The target was a bacterial type II toxin-antitoxin system mRNA interferase toxin of the RelE/StbE family.

Target sequence: MIIHVHRRFKKRYVKLSPFLREKIDRVIMLFEQTPFAPSLCNHALVGALKDKRAISVTSDIRIIYEMEGEHAVVLFLDVGRHGQVYK

Starting antibody Fv, with VH and VL each numbered sequentially: VH: EVQLLESGGGLEQPGGSLRLSCVVSGFTLSDAWMNWVRQAPGKGLEWVAIIDNEGGKTYHADSVKGRFTISRDDSKNTLFLQMNNLRAEDTAVYYCTTQEFEGDFLISAFWGQGTLVTVSS VL: DIVMTQSPLSLPVSPGEPASISCRSTQSVLSFFTNFLDWYLQKPGQSPQLLIYLAENRASGVPDRFSGSGSGTYFTLKISRVEAEDFGVYYCVQNGSSQFTFGQGTKLEIK

In silico complex, binder last:
Amino acid sequence: MIIHVHRRFKKRYVKLSPFLREKIDRVIMLFEQTPFAPSLCNHALVGALKDKRAISVTSDIRIIYEMEGEHAVVLFLDVGRHGQVYK
Amino acid sequence: EVQLLESGGGLEQPGGSLRLSCVVSGFTLSDAWMNWVRQAPGKGLEWVAIIDNEGGKTYHADSVKGRFTISRDDSKNTLFLQMNNLRAEDTAVYYCTTQEFEGDFLISAFWGQGTLVTVSS
Amino acid sequence: DIVMTQSPLSLPVSPGEPASISCRSTQSVLSFFTNFLDWYLQKPGQSPQLLIYLAENRASGVPDRFSGSGSGTYFTLKISRVEAEDFGVYYCVQNGSSQFTFGQGTKLEIK
């Protein structure tokens, strides 16, 4: 799996508390090994985010991403609270 | 304008207690993770404790763990450090500090002026 | 725990000369794609002030003569031409985890 990171993801990630960043790092490690692990709640998005996917970090914090070739290439697009990332 | 103002320092005996306060103005405390950092006379900076902006998670340096407790009261925009079982090595100036992003591209760090804690017989 | 080690601990320089300070960590401060390493200056009688954040970015109001570089476990702060207001103690700090760690400081002093 090759991972790229969008500028918006970078900006939001560095603003998060050290506690949340630590959780995000563990979620990304799990995602690299097992992108459909049940705890990730990985699902396709609809509407304005059609063709994007989300994984869960906490009950409210999500990572939004897109992929090519069945997760051969992944672009992390955004991270944050549910209401921030689904706009 | 962001301002951090520490208070509650003073002279105490070993085994005693003090409670430090840090009153914050110019931003909302609940939006920031906050730290206490101390500096013994003539020595370097030492991190003491951190509190998260949400959920109230805290971590303390091993040197103070079990004796000091960081806390916050968001309704009063005030950060606290409860210091119990004080020791001579706790003698230092105590700073509250945080970082804040100014827009998307710049970080500013804010430090108070410090409050002196002296622990001696 | 991550230990931050600065070198040198004392750096005498004349105004107008360049200066270079290094900081090493026992563990990588690179978290995903970002080095969580800051540099502070503490002038005599003052609170610390931020110079460089995330290894390489100048804080607001910091002059161009200050630059930061490095990744992972080794970092450098450079001053291209030392000015009178630059004397004091410089600290690196890692802040990539919930436990922050300062280096022991480097005193920049007049030769």

All structures, and all verdicts on whether binding rose, fell or held, were computed rather than measured.

Carrying VL serine 98 to valine, the binder was predicted to engage the target more strongly than the starting design did. In CDR-L3, Ser98 had rested against target Phe19. Valine reached target Pro18 as well, and VL Phe100 also met that proline. A branched nonpolar side chain probably suited this hydrophobic stretch of helix better than a hydroxyl. The variant became the incumbent.

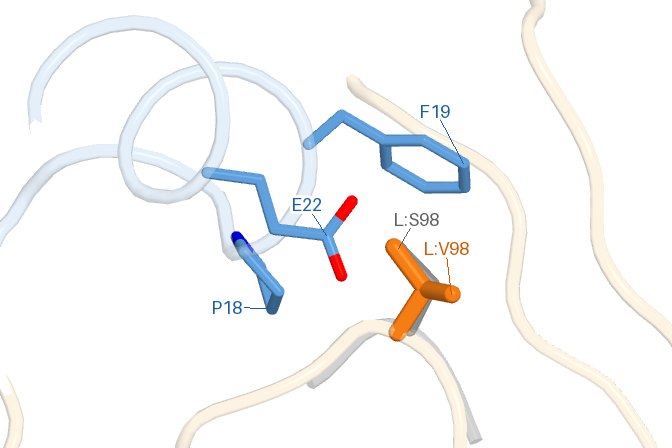
VL serine 98 to valine beside target Pro18, Phe19 and Glu22, with the old side chain gray, the new one orange and target residues blue. These views use one predicted model apiece and draw its polar contacts as dashes; the text counts only contacts that most of the models share.

The variant with VL phenylalanine 33 to tyrosine and VL phenylalanine 36 to leucine, set against the incumbent, was a far weaker binder in the model. Both edits lay in CDR-L1. Phe33 had touched target Val5, Phe9, Lys10 and Tyr13, whereas tyrosine kept only Val5 and hydrogen-bonded to the target's Ile3 backbone. Leucine merely grazed target Tyr13, Val14 and Arg21, which Phe36 had covered. Either loss of packing could have been responsible.

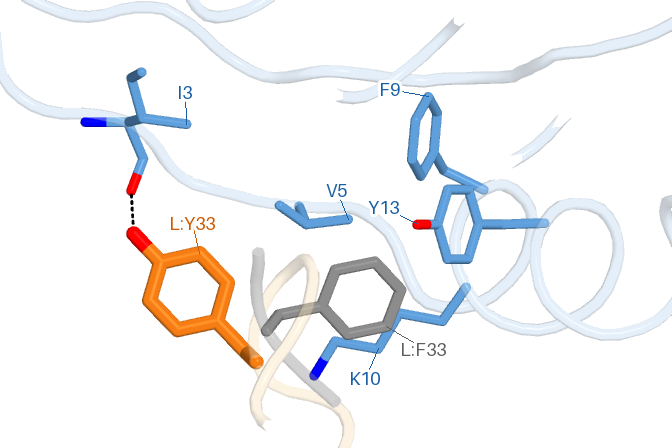
VL phenylalanine 33 to tyrosine, with target Ile3, Val5, Phe9, Lys10 and Tyr13.

Edited by VH phenylalanine 101 to lysine and VL glycine 96 to serine, the binder was expected to bind much less strongly. In CDR-H3, Phe101 had lain against target Val14 and Lys15. Lysine lost the valine and put a positive charge beside Lys15, while VH Asp104 lost its packing against target Lys11. Position 96 only brushed target Arg21 before and after, making charge repulsion and lost packing the likelier causes.

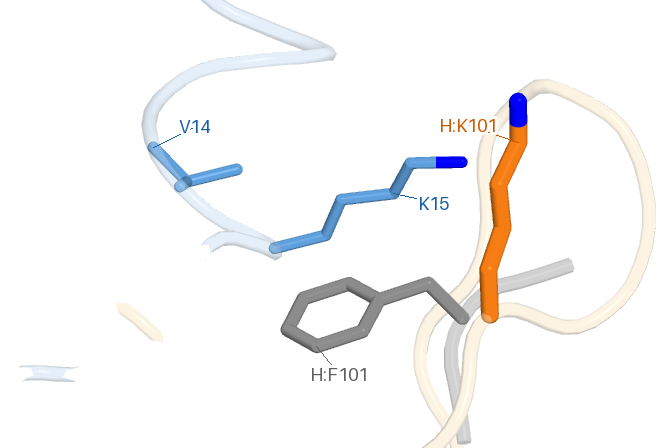
VH phenylalanine 101 to lysine, with target Val14 and Lys15.

Given VH lysine 57 to aspartate and VL phenylalanine 32 to tryptophan, the model expected improved binding. In CDR-H2, Lys57 had sat near the like-charged target Lys23; aspartate formed a salt bridge there and still touched target Phe19. In CDR-L1, Trp32 kept target Val5, Ile28 and Phe76 but gave up Ile3 and Phe9, and VL Ser31 lost its hydrogen bond to target Asp25. Relieving the repulsion was a plausible benefit, though neither edit was tested alone. Both entered the incumbent.

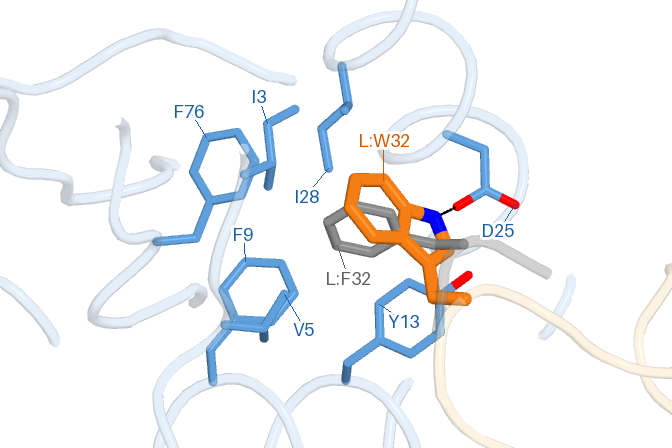
VL phenylalanine 32 to tryptophan, with target residues including Ile3, Val5, Phe9, Ile28 and Phe76.

With VH tryptophan 33 to tyrosine, the predicted interaction roughly matched the incumbent's. This CDR-H1 tryptophan had spanned target Lys15, Leu16, Ser17 and Pro18. The smaller ring retained Ser17 and Pro18, which was apparently enough. The incumbent kept its tryptophan.

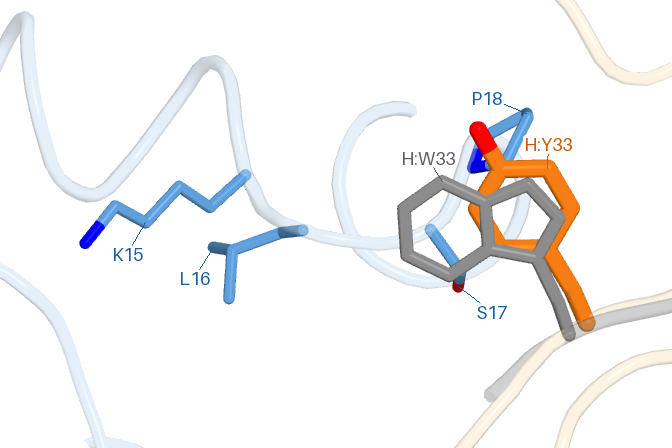
VH tryptophan 33 to tyrosine, with target Lys15, Leu16, Ser17 and Pro18.

The variant with VH glutamate 54 to tryptophan and VH phenylalanine 105 to glutamine was modelled as about equivalent to the incumbent. In CDR-H2, a salt bridge to target Arg81 gave way to ring packing against the same arginine. In CDR-H3, glutamine failed to hold Phe105's contact with target Lys11. Either these contacts mattered little or the changes offset each other, and neither edit was kept.

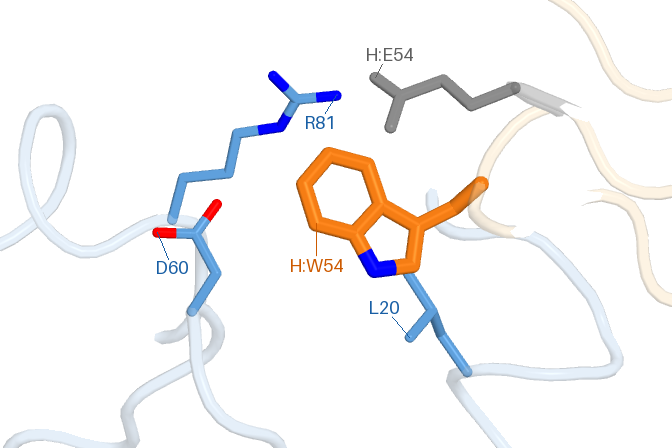
VH glutamate 54 to tryptophan, with target Leu20, Asp60 and Arg81.

After VH isoleucine 50 to tyrosine and VH threonine 58 to isoleucine, the binder was predicted to bind far less strongly. Ile50 in CDR-H2 had fitted against target Pro18 and Phe19, but tyrosine only skimmed them, and position 58 lost its faint touch on Phe19. VH Asp52 lost its hydrogen bond to target Ser17 and its contact with Phe19, and the VH Asp57 salt bridge broke. Although VL Ser31 regained target Asp25, the bulky ring seemed to have unseated CDR-H2.

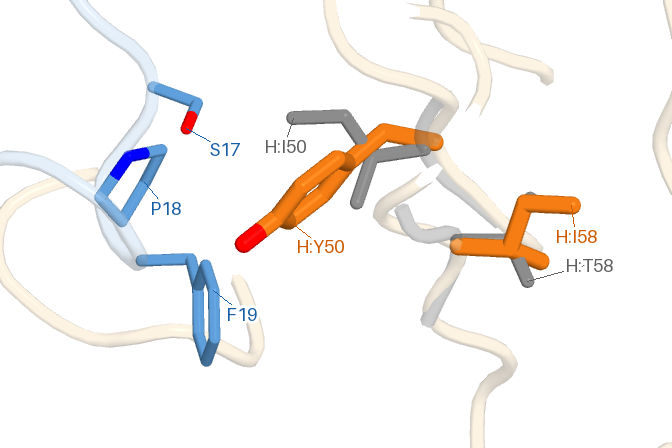
VH isoleucine 50 to tyrosine and threonine 58 to isoleucine near target Ser17, Pro18 and Phe19, with the old binder superimposed on the new pose.

Given VL glycine 96 to leucine, the model expected essentially unaltered binding. This CDR-L3 position went from brushing target Arg21 to making a backbone hydrogen bond with it. Meanwhile, VL Phe33 left target Val5 and VL Val98 lost a backbone hydrogen bond to target Glu22. The gain and losses may have cancelled, and glycine stayed.

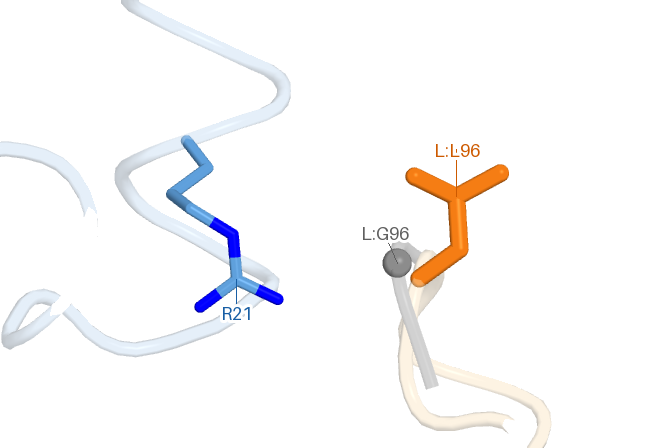
VL glycine 96 to leucine, with target Arg21.

Carrying VH threonine 58 to serine, the binder formed a computed interaction on a par with the incumbent's. Both residues made only glancing contact with target Phe19, so the threonine methyl group presumably contributed little. The edit was not adopted.

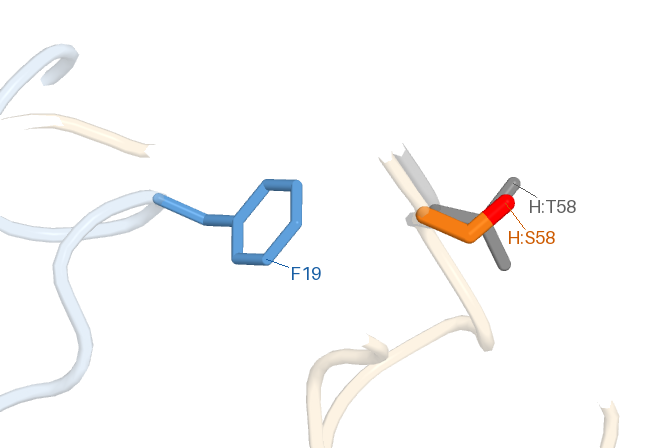
VH threonine 58 to serine, with target Phe19.

The variant with VH isoleucine 50 to phenylalanine and VH threonine 58 to leucine was a much weaker predicted binder than the incumbent. Phe50 touched target Ser17 and Phe19 but lost Pro18, and Leu58 made no lasting contact. VH Trp33 came away from target Lys15 and Leu16, and VH Asp52 from Phe19. Again a ring at position 50 appeared to disturb its neighbours, although position 58 had changed both times too.

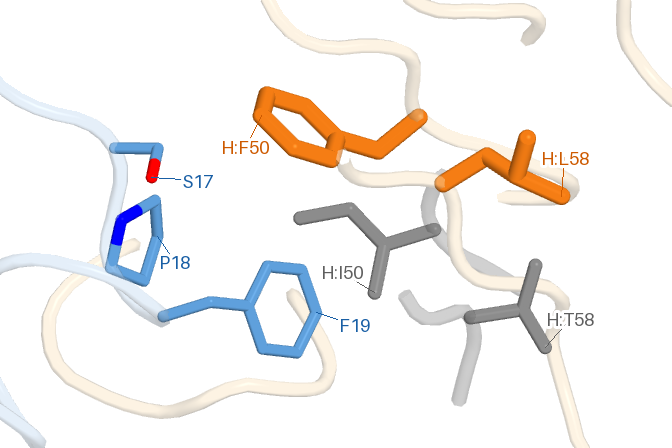
VH isoleucine 50 to phenylalanine and threonine 58 to leucine, with target Ser17, Pro18 and Phe19.

Edited by VH tyrosine 59 to phenylalanine and VL leucine 54 to phenylalanine, the binder was expected to bind about as strongly as before. The CDR-H2 ring still met target Phe19, suggesting that its hydroxyl was dispensable, and the CDR-L2 position still met target Val14. Elsewhere, VL Trp32 picked up target Tyr13 while VL Phe33 lost both it and target Phe9. The incumbent stood.

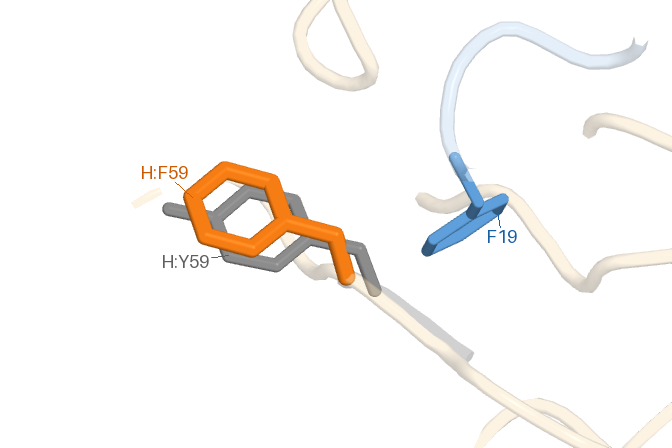
VH tyrosine 59 to phenylalanine, with target Phe19.

Given VL phenylalanine 36 to glycine, the model expected greatly diminished binding. It could not place the binder reliably, so the new contacts were unknown. This lone edit removed the ring that had lain across target Tyr13, Val14 and Arg21, suggesting that Phe36 anchored the interface.

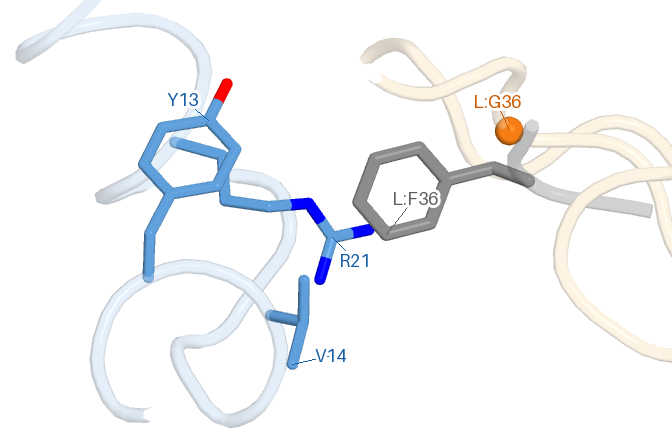
VL phenylalanine 36 to glycine, with target Tyr13, Val14 and Arg21.

With VH threonine 58 to isoleucine and VH phenylalanine 101 to isoleucine, the predicted interaction was weaker than the incumbent's. Ile58 remained at the fringe of target Phe19, and Ile101 still touched target Val14 and Lys15. VH Phe105 gained target Arg7, but VH Gly103 lost its backbone hydrogen bond to Lys15, so the ring at 101 may have helped to position CDR-H3. The drop was smaller than when Ile58 accompanied Tyr50, further implicating position 50 in that earlier loss.

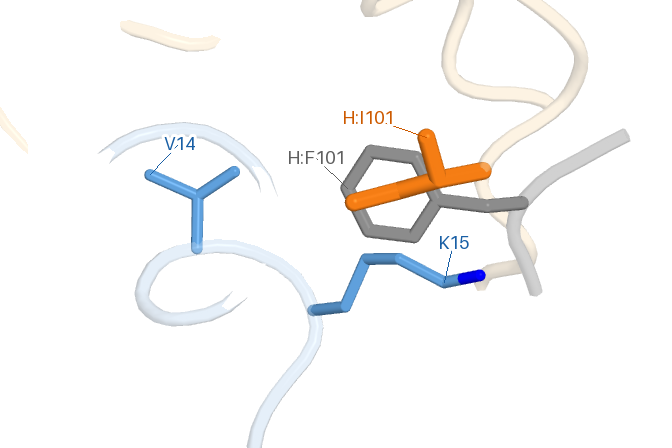
VH phenylalanine 101 to isoleucine, with target Val14 and Lys15.

The VL phenylalanine 36 to alanine variant was computed to be a far weaker binder than the incumbent. Alanine held no stable contact with target Tyr13, Val14 or Arg21. The effect spread to CDR-L3, where VL Asn95 lost its backbone hydrogen bond to Arg21 and VL Val98 lost target Pro18 and its bond to target Glu22. The ring evidently supported contacts beyond its own.

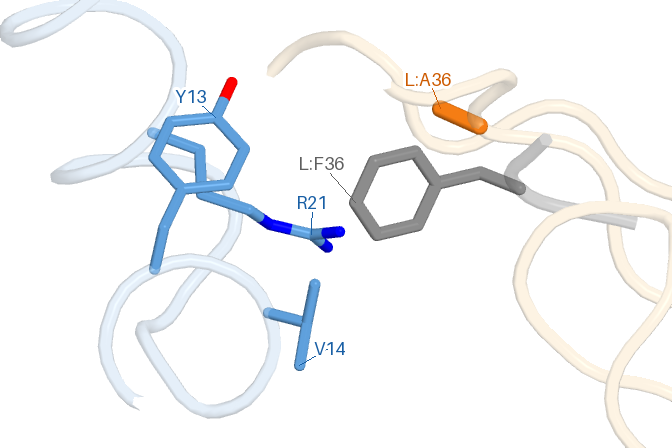
VL phenylalanine 36 to alanine, with target Tyr13, Val14 and Arg21.

After VL phenylalanine 36 to serine and VL asparagine 95 to isoleucine, the binder was predicted to bind much less strongly. No dependable pose emerged, leaving the fate of the Asn95 backbone bond to target Arg21 unknown. Given the glycine and alanine variants, losing the ring could have been sufficient, so little was learned about position 95.

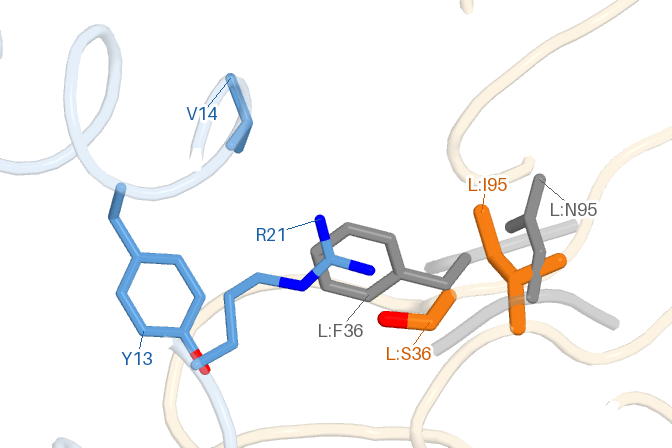
VL phenylalanine 36 to serine and asparagine 95 to isoleucine, with target Tyr13, Val14 and Arg21.

Given VL phenylalanine 33 to aspartate and VL threonine 34 to isoleucine, the model expected improved binding. Aspartate gave up target Val5, Phe9 and Tyr13 but formed a salt bridge with target Lys10. Where Thr34 had only grazed target Val14, isoleucine nestled against it and Lys10. VL Trp32 gained target Tyr13 and lost target Phe76, and VL Ser31 lost its hydrogen bond to Tyr13. Charge pairing and closer nonpolar contact together probably outweighed the lost ring. Both edits were kept.

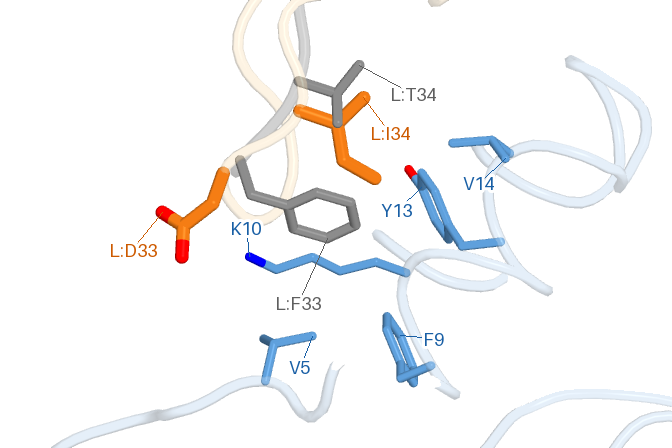
VL phenylalanine 33 to aspartate and threonine 34 to isoleucine, with target Val5, Phe9, Lys10, Tyr13 and Val14.

That variant was the best overall, with a confidently modelled interface and much stronger predicted binding than the start. It carried VH Asp57 and VL Trp32, Asp33, Ile34 and Val98.

Final design: VH: EVQLLESGGGLEQPGGSLRLSCVVSGFTLSDAWMNWVRQAPGKGLEWVAIIDNEGGDTYHADSVKGRFTISRDDSKNTLFLQMNNLRAEDTAVYYCTTQEFEGDFLISAFWGQGTLVTVSS VL: DIVMTQSPLSLPVSPGEPASISCRSTQSVLSWDINFLDWYLQKPGQSPQLLIYLAENRASGVPDRFSGSGSGTYFTLKISRVEAEDFGVYYCVQNGSVQFTFGQGTKLEIK

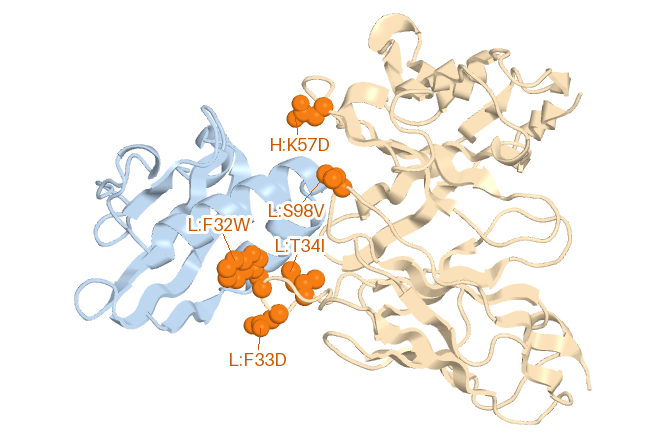
The final complex, with the target pale blue, the binder pale orange and side chains that differ from the start as orange spheres.

The predictions favored nonpolar cover for two neighbouring helical patches on the target. Around target Tyr13, Val14 and Arg21, that meant above all phenylalanine at VL 36, supported by VL Ile34 and VH Phe101. Around target Pro18 and Phe19, it meant branched aliphatic residues at VH 50 and VL 98, with aromatics at VH 33 and 59. A large ring at VL 32 covered target Val5, Phe9 and Ile28, and the final tryptophan also hydrogen-bonded to target Asp25.

Near the target's lysines, the predictions favored acidic side chains: VL Asp33 at Lys10, VH Asp104 at Lys11 and VH Asp57 near Lys23. That last salt bridge was absent from the final model, so removing the lysine may have mattered more than pairing the charges. The changes to avoid were smaller residues at VL 36 and, on the evidence of paired edits, rings at VH 50 and replacement of VH Phe101, especially by a positive charge facing target Lys15.